User: The target is the designed protein DA05R1, with this sequence: ADENIAKFEKAYKKAEELNQGELMGRALYNIGLEKNKMGKAREAAEYFFRAAIVFYKEHDTDGLRRAAKSLKEAITAIPEEEGRKEAKEMAKKAEEWLQAEQNN

The starting nanobody, numbered sequentially along its chain, is: QVQLVESGGGLVQAGGSLRLSCAASGSISLYLRVGWYRQAPGKQRELVAAIDAFGSITYADSVKGRFTLSRDNAKNTVYLQMNSLKPEDTAVYYCNVDDVDDYWGQGTQVTVSS

Here is the predicted structure of the unmutated complex.
């Protein structure tokens, strides 16, 4: 899991150098998946949200949909004291972005 | 929409210290990048220090070892501790958040006298 996260961080930075926004979003999304596997649901939600930001900026509706879904699914595993309310706000924003893309 | 409010600038003698604060209206831990830039008269705006999406901090070579970037997620605030200040550090310092849009503070003047 830690090895995979380091690989995805490297991929993100490479994609950023090459201005490849969709690959940046995919890297963040994959880190979110790894954090979920480690039981770090709050961190997973944060990475899914960051992926949603990138996918929205790139107009990658399929990526945004996946990130928003995974973010919503992560919420139930977040202890209340670890910011479940903030994660619900993240999910609401990602859903709003998804709706904006679908209406255009 | 993110609003950013900088504070802590001012006039200080060379060798002195200042601490800049940037309070955000939203959670700073969720941004792709948050940090400080500066612009001296007649020069282009340059990166001073930033925290990326992975929590790694990058410093400009000219400030490394003297400036420390930190954040307080509970207060949605990022801090720049500036020690061993030099006249060359004189500039307007801007807080910046990279999100869906780029958000910039109004800027705070730092003046370091000889």
């Amino acid at each position: 899991a830690d090895e995979n996260i380091a690989k995805f961080e490297k991929a993100y930075k490479k994609a950023e150098e090459l201005n490849q926004g969709e690959l940046m979003g995919r890297a963040l999304y994959n880190i979110g998946l790894e954090k979920n596997k480690m039981g770090k649901a709050r961190e997973a939600a944060e990475y899914f949200f960051r992926a949603a930001i990138v996918f929205y900026k790139e107009h990658d509706t399929d990526g945004l949909r996946r990130a928003a879904k995974s973010l919503k699914e992560a919420i139930t595993a977040i202890p209340e004291e670890e910011g479940r309310k903030e994660a619900k706000e993240m999910a609401k924003k990602a859903e709003e972005w998804l709706q904006a893309e679908q209406n255009n | 929409q993110v609003q950013l409010v900088e504070s802590g600038g001012g006039l200080v003698q060379a060798g002195g210290s200042l601490r800049l604060s940037c309070a955000a209206s939203g959670s700073i831990s969720l941004y792709l990048r948050v940090g400080w830039y500066r612009q001296a008269p007649g020069k282009q705006r340059e990166l001073v220090a930033a925290i990326d999406a992975f929590g790694s901090i990058t410093y400009a070579d000219s400030v490394k070892g003297r400036f420390t970037l930190s954040r307080d997620n509970a207060k949605n605030t990022v801090y720049l501790q500036m020690n061993s200040l030099k006249p060359e550090d004189t500039a307007v310092y801007y807080c910046n958040v990279d999100d869906v849009d780029d958000y910039w503070g109004q800027g705070t003047q730092v003046t370091v006298s000889s």

Model: All structures and binding changes discussed here come from a computational model's assessment of predicted interfaces, not from measurement.

User: What does L30F+L32Q do to the nanobody?

Model: L30F+L32Q is predicted to be very harmful. In the starting design, CDR1 residue L30 rests against target E46, F49 and M90, and L32 against target R50, I53 and V54. The variant cannot be placed reliably on the target. A bulky ring and a polar amide may both be poor replacements for leucine on these partly hydrophobic patches. The starting design remains the template, the best design so far and the base for further substitutions.

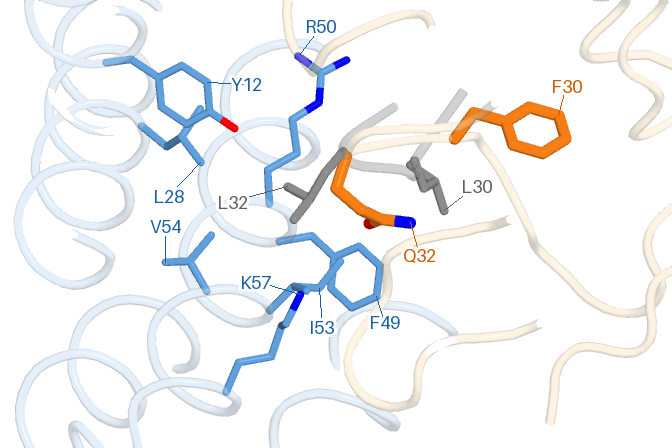
L30F and L32Q near target F49, R50, I53 and V54, with old side chains gray, new ones orange and target residues blue. Throughout, dashed lines are the polar contacts of just the one model drawn; the discussion ignores those that don't recur across predictions.

User: How does L30E+F54H fare?

Model: This pair is predicted to be severely harmful. The template's F54, in CDR2, sits in a pocket formed by target E9, Y12, K13, L28, I31 and Y47. No dependable pose emerges for the variant. Histidine may be too small and polar for that pocket, while E30 would bring a negative charge close to target E46.

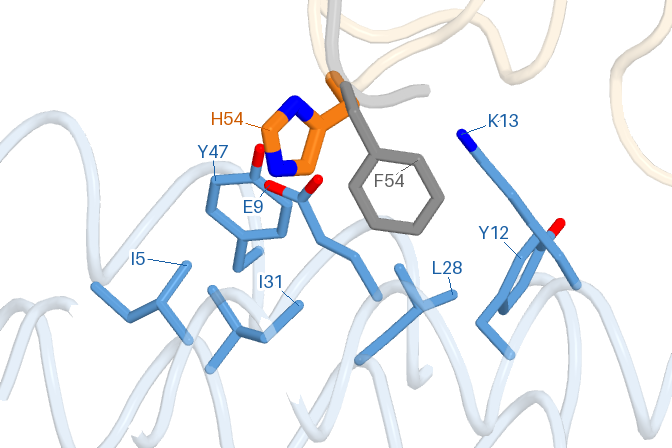
F54H, laid onto the template's pose, among target Y12, L28, I31 and Y47.

User: What about S29G+R33K+D99R?

Model: S29G+R33K+D99R is predicted to be helpful, and the variant becomes the template. K33 keeps the salt bridge to target E16, and R99 in CDR3 keeps the backbone hydrogen bond to target K57. Binder positions 29 and 53 lose their backbone bonds to target R50, but A53 now packs against that arginine and V100 reaches target I53. These exchanges do not clearly explain the gain or single out one substitution.

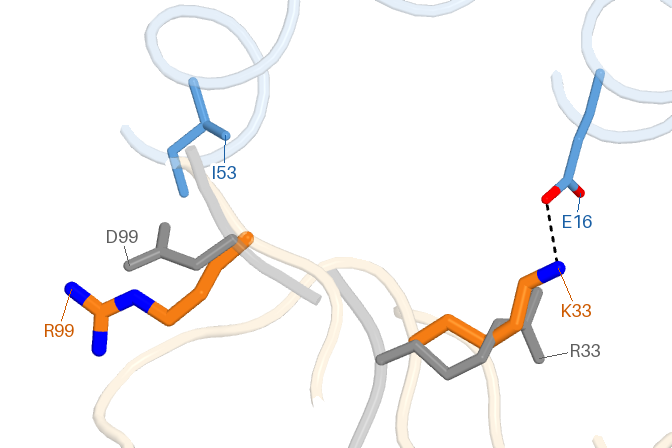
D99R and R33K with target E16 and I53.

User: And L30M+R99W+V100L?

Model: The combination is predicted to be harmful. M30 still meets target F49 and M90 but loses target E46. W99 retains the backbone bond to target K57 and leans on target I53, which L100 no longer reaches. Binder Y31 and A53 lose their contacts with target R50, though G29 gains a backbone bond to it. The new hydrophobic side chains seem to redistribute contacts without improving the fit.

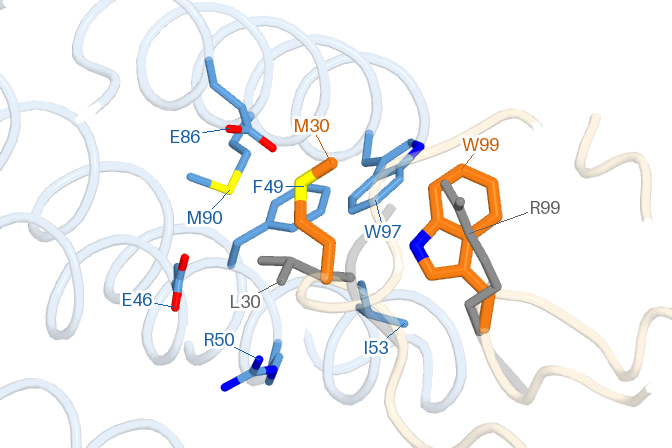
L30M and R99W beside target E46, F49, I53 and M90.

User: What happens with S56G+D98G?

Model: The predicted effect is very harmful. Binder S56 only grazes target K13, whereas D98 forms a salt bridge with target K57, and neither glycine holds a steady contact. V100 gains packing against target K57, but the K33 bridge to target E16 disappears, as do the Y31 and A53 contacts with target R50. Losing the charge pairs is a plausible cause, and glycine may also loosen the loops.

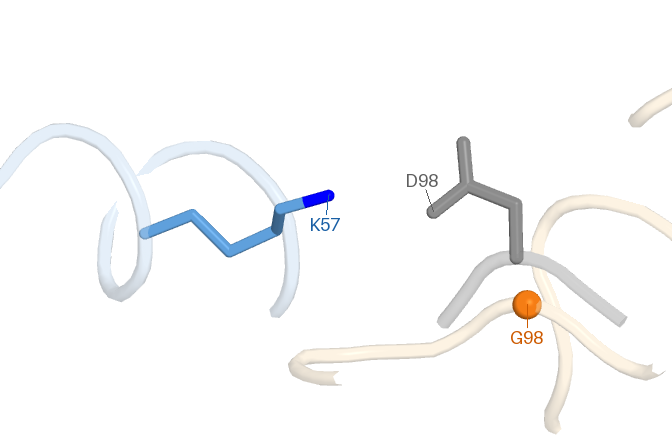
D98G next to target K57.

User: How about Y31Q+L32F+R99N?

Model: Together these are predicted to be strongly harmful. In the template, Y31 and R99 make backbone hydrogen bonds to target R50 and K57 respectively, and L32 lies against target I53 and V54. The variant's placement is uncertain. Backbone bonds need no particular side chain, so crowding by the rigid F32 ring is a reasonable suspicion, though it is not isolated here.

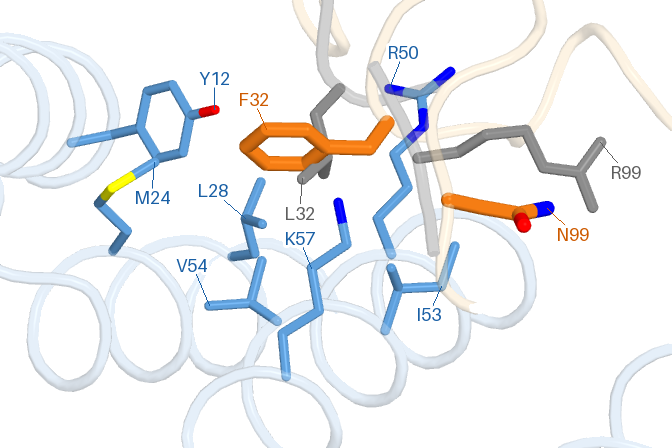
L32F and R99N near target R50, I53, V54 and K57.

User: What is the effect of L30A+A53Q+D98Y?

Model: It is predicted to be harmful. A30 only brushes the patch around target F49 and M90 that leucine covers. Q53 stays against target R50 and adds a hydrogen bond to target Y12, while Y98 replaces the salt bridge to target K57 with a hydrogen bond. The pose shifts, separating K33 from target E16 and V100 from target I53, and breaking the R99 backbone bond. The new bonds apparently do not repay the lost packing and charge pairing.

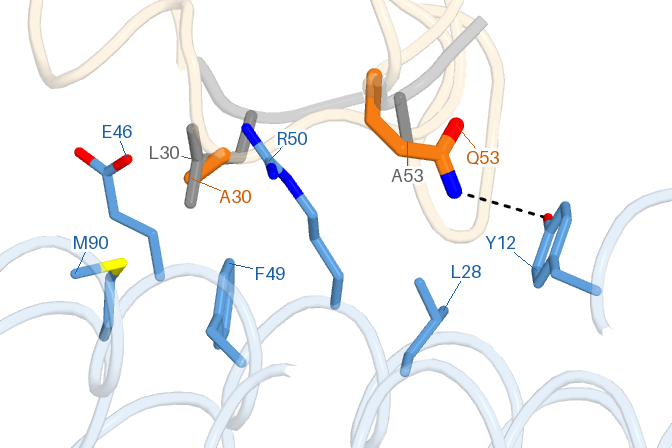
L30A and A53Q with target Y12, F49, R50 and M90.

User: What does Y31F+A53G+F54N+R99F do?

Model: This variant is predicted to be highly harmful, and it has no trustworthy pose. The template uses Y31 and A53 to engage target R50, and R99 to bond with target K57. Glycine removes the methyl group at binder position 53, and asparagine probably leaves much of the F54 pocket empty. The phenylalanines added elsewhere do not rescue the design.

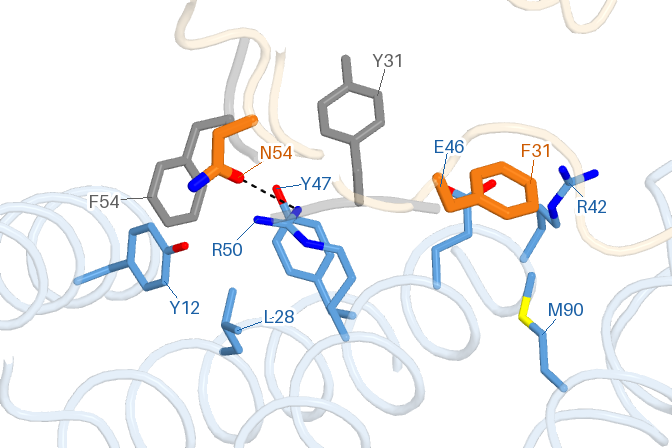
F54N and Y31F near target Y12, L28, Y47 and R50.

User: And A53Y+F54N+S56Q+R99D?

Model: These substitutions are predicted to be very harmful. Y53 extends from target R50 to target Y12, L28 and Y47, taking over part of the pocket, while N54 keeps just a faint contact with target E9. Q56 remains marginal at target K13, and D99 loses the backbone bond to target K57. Backbone bonding to target R50 moves from binder Y31 to G29 and L30. The result suggests that a neighboring ring cannot stand in for F54, at least in this combination.

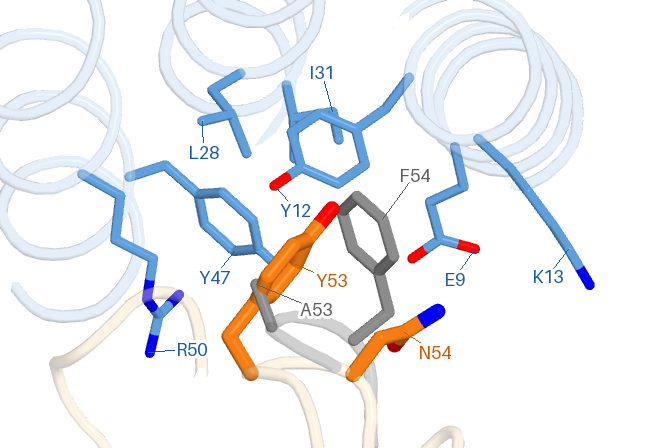
F54N and A53Y among target E9, Y12, L28, Y47 and R50.

User: How does L32Y+D52W+R99W+V100W compare with the template?

Model: It is predicted to be severely harmful. The template's D52, in CDR2, forms a salt bridge with target K13, and V100 fits against target I53, Y56 and W97. L32 and R99 engage the same helix, from target I53 to K57. Without a reliable pose the cause is uncertain, but the variant removes a charge partner, and so many large rings may overfill the interface.

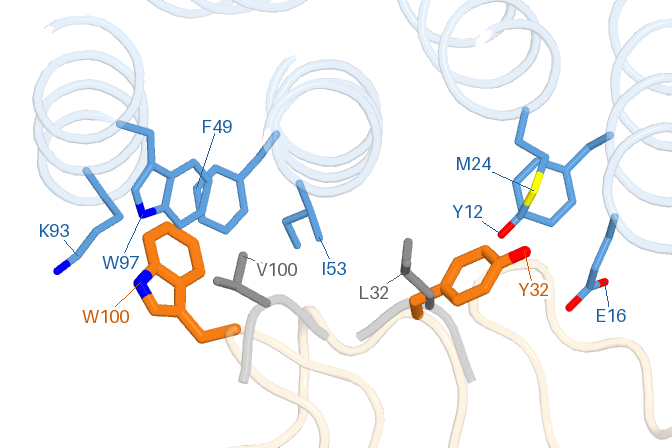
V100W and L32Y, superimposed on the template's pose, near target Y12, I53 and W97.

User: What about L30I+Y31E+L32V+F54M?

Model: The set is predicted to be very harmful, with no convincing bound arrangement. It reshapes both leucines that lie along the helix from target E46 to V54, and puts an acid at binder position 31, whose backbone bonds to target R50. It also trades the flat F54 ring for a flexible chain. Hydrophobicity alone may not be enough where shape matters.

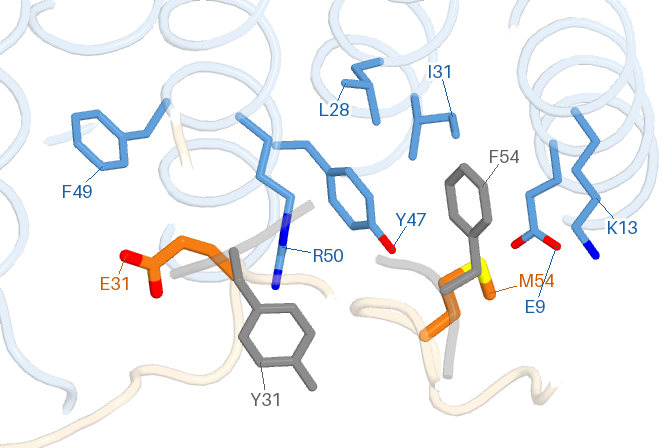
F54M and Y31E, laid onto the template's pose, with target L28, I31, Y47 and R50.

User: What comes of D52Y+A53Y+F54Q+V100F?

Model: A strongly harmful effect is predicted. The variant gives up the acid that pairs with target K13 and puts a polar amide in place of the pocket-filling F54. It also introduces rings where compact A53 and V100 meet target R50 and I53 respectively. Any of these could contribute, and the pose is too uncertain to distinguish them.

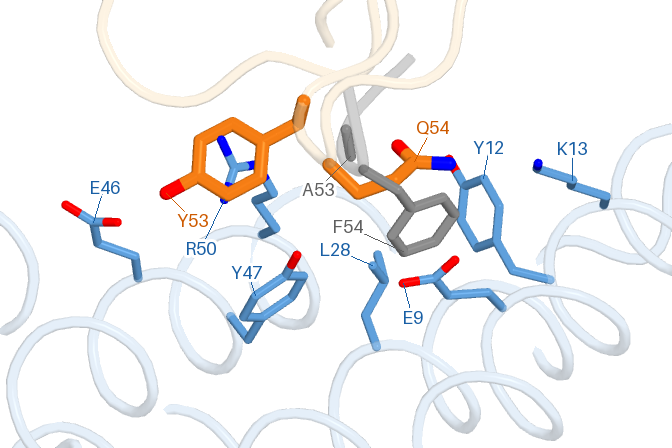
F54Q and A53Y, overlaid on the template's pose, beside target Y12, L28, Y47 and R50.

User: And K33T+V100F?

Model: K33T+V100F is predicted to be highly harmful. The variant finds no well-defined position on the target. Threonine is short and uncharged, so it cannot reproduce the K33 salt bridge to target E16. Phenylalanine may also be too large for the space that valine occupies between target I53, Y56 and W97.

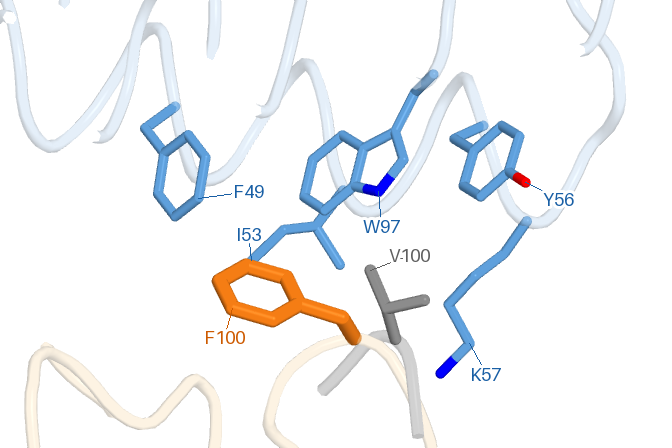
V100F, placed in the template's pose, near target I53, Y56, K57 and W97.

User: How does L30N+L32Y+F54E+V100Y turn out?

Model: It is predicted to be severely harmful, and its pose is unresolved. All the replaced residues provide hydrophobic packing in the template. N30 would set an amide against target F49 and M90, and E54 would bury a charge near target L28 and I31. The tyrosines may crowd target I53, which both L32 and V100 touch.

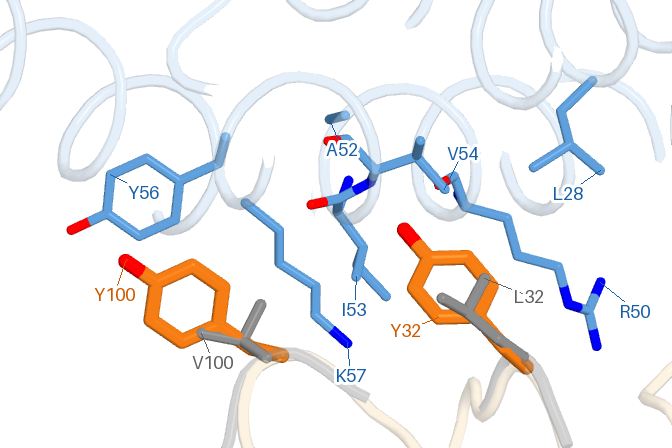
V100Y and L32Y, laid onto the template's pose, around target I53, V54, Y56 and K57.

User: What about D52I+A53D+V100F?

Model: This combination is predicted to be very harmful. I52 cannot keep the salt bridge to target K13. An aspartate replacing A53 could in principle pair with target R50, but there is no dependable pose to support that. V100F appears again in a poor variant, which fits limited room beside target Y56 and W97, although it is not examined alone.

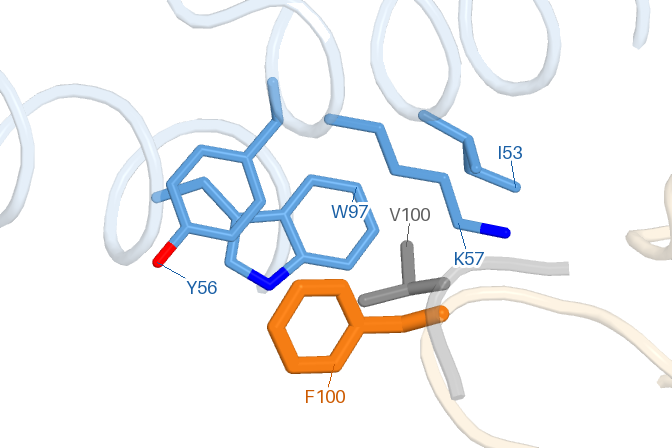
V100F with target I53, Y56, K57 and W97.

User: What does L30I+A53S do?

Model: L30I+A53S is predicted to be helpful, and both substitutions enter the template. I30 keeps target E46 and F49 and exchanges contact with target M90 for target R50. S53 rests against target R50 as alanine does. These conservative changes may improve the fit around that arginine, though their contributions cannot be separated. The earlier harmful variant containing L30I therefore probably suffers from its other substitutions or their combination.

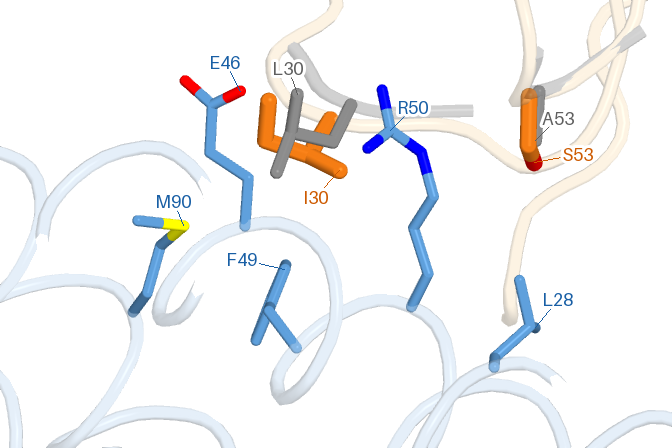
L30I and A53S near target E46, F49, R50 and M90.

User: How does G29T+Y31Q+T58N+D101E fare?

Model: The predicted effect is helpful, so this variant is the new template. Where G29 has no steady partner, T29 packs against target E86 and hydrogen bonds to it through both backbone and side chain. Neighboring binder I28 now settles onto target F49, E89 and M90. Q31 preserves the backbone bond to target R50. Binder positions 58 and 101 have no lasting contact before or after, and S56 loses a hydrogen bond to target K13. The wider CDR1 footprint is the likeliest explanation, though no substitution is isolated.

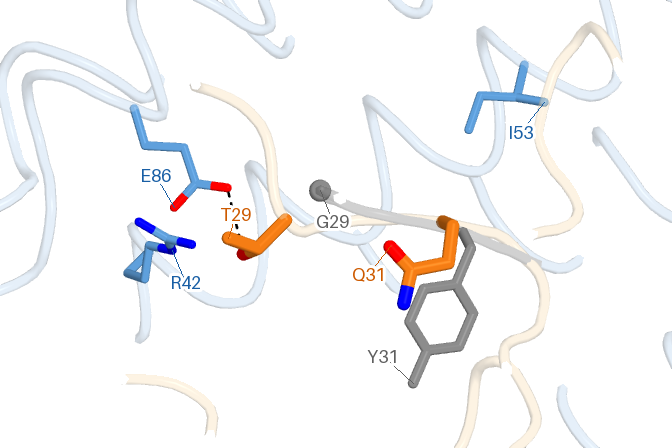
G29T and Y31Q with target R42, I53 and E86.

User: And I28T+L32V+F54Y+S56D?

Model: These are predicted to be strongly harmful together, leaving no reliable pose. T28 offers less hydrophobic surface to target F49 and M90, and V32 has less reach toward target I53 and V54. The Y54 hydroxyl may fit poorly in the pocket that phenylalanine fills. Binder S56 has no steady contact in the template, so the contacts say little about D56.

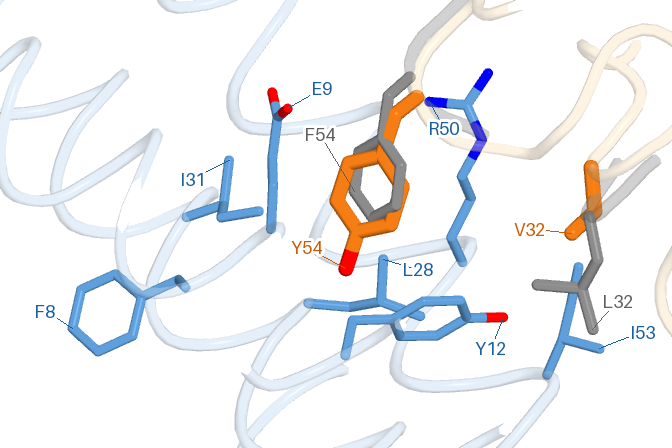
F54Y and L32V, superimposed on the template's pose, among target Y12, L28, I31, R50 and I53.

User: What happens with S53T+D98A?

Model: S53T+D98A is predicted to be very harmful. In the current template, S53 makes a backbone hydrogen bond to target Y47, whereas T53 makes one to target R50 and touches target Y12. A98 loses the salt bridge to target K57. T29 gains a backbone bond to target R50 and V100 meets target K57, but binder I28 comes away from target F49, E89 and M90. Glycine, tyrosine and alanine at binder position 98 all occur in harmful variants, suggesting that the charge matters, although each comes with other substitutions.

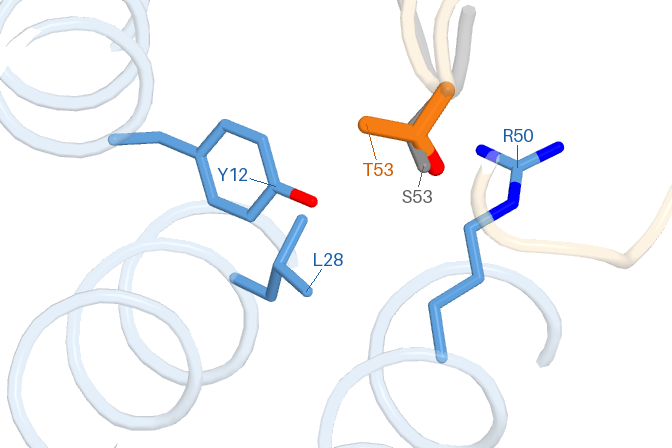
S53T beside target Y12, L28 and R50.

User: Which design is best overall, and what does this target want from a binder?

Model: The best design carries S29T+L30I+Y31Q+R33K+A53S+T58N+D99R+D101E relative to the start. It is predicted to be far better than the starting nanobody, with a confidently modelled interface. Its sequence is: QVQLVESGGGLVQAGGSLRLSCAASGSITIQLKVGWYRQAPGKQRELVAAIDSFGSINYADSVKGRFTLSRDNAKNTVYLQMNSLKPEDTAVYYCNVDRVEDYWGQGTQVTVSS

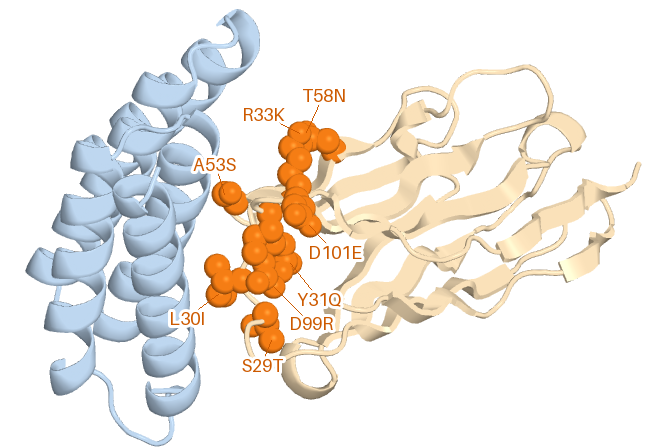
The final complex, with the target pale blue, the binder pale orange and side chains that differ from the start as orange spheres.

The predictions favor phenylalanine at binder position 54, in the pocket lined by target Y12, L28, I31 and Y47. They also favor medium-sized aliphatic side chains along the target's helices: I28 and I30 against target F49 and M90, L32 against target I53 and V54, and V100 against target I53, Y56 and W97.

Around this packing, they favor a positive residue at binder position 33 for target E16, aspartate at 98 for target K57, threonine at 29 for target E86, and a small residue such as serine at 53. Binder positions 31 and 99 hydrogen bond through the backbone and accept more than one side chain.

The changes to avoid, as inferred from combined substitutions, are replacing F54, putting aromatic rings at binder positions 32 or 100, making position 30 tiny or polar, and removing the charges at 33, 52 or 98.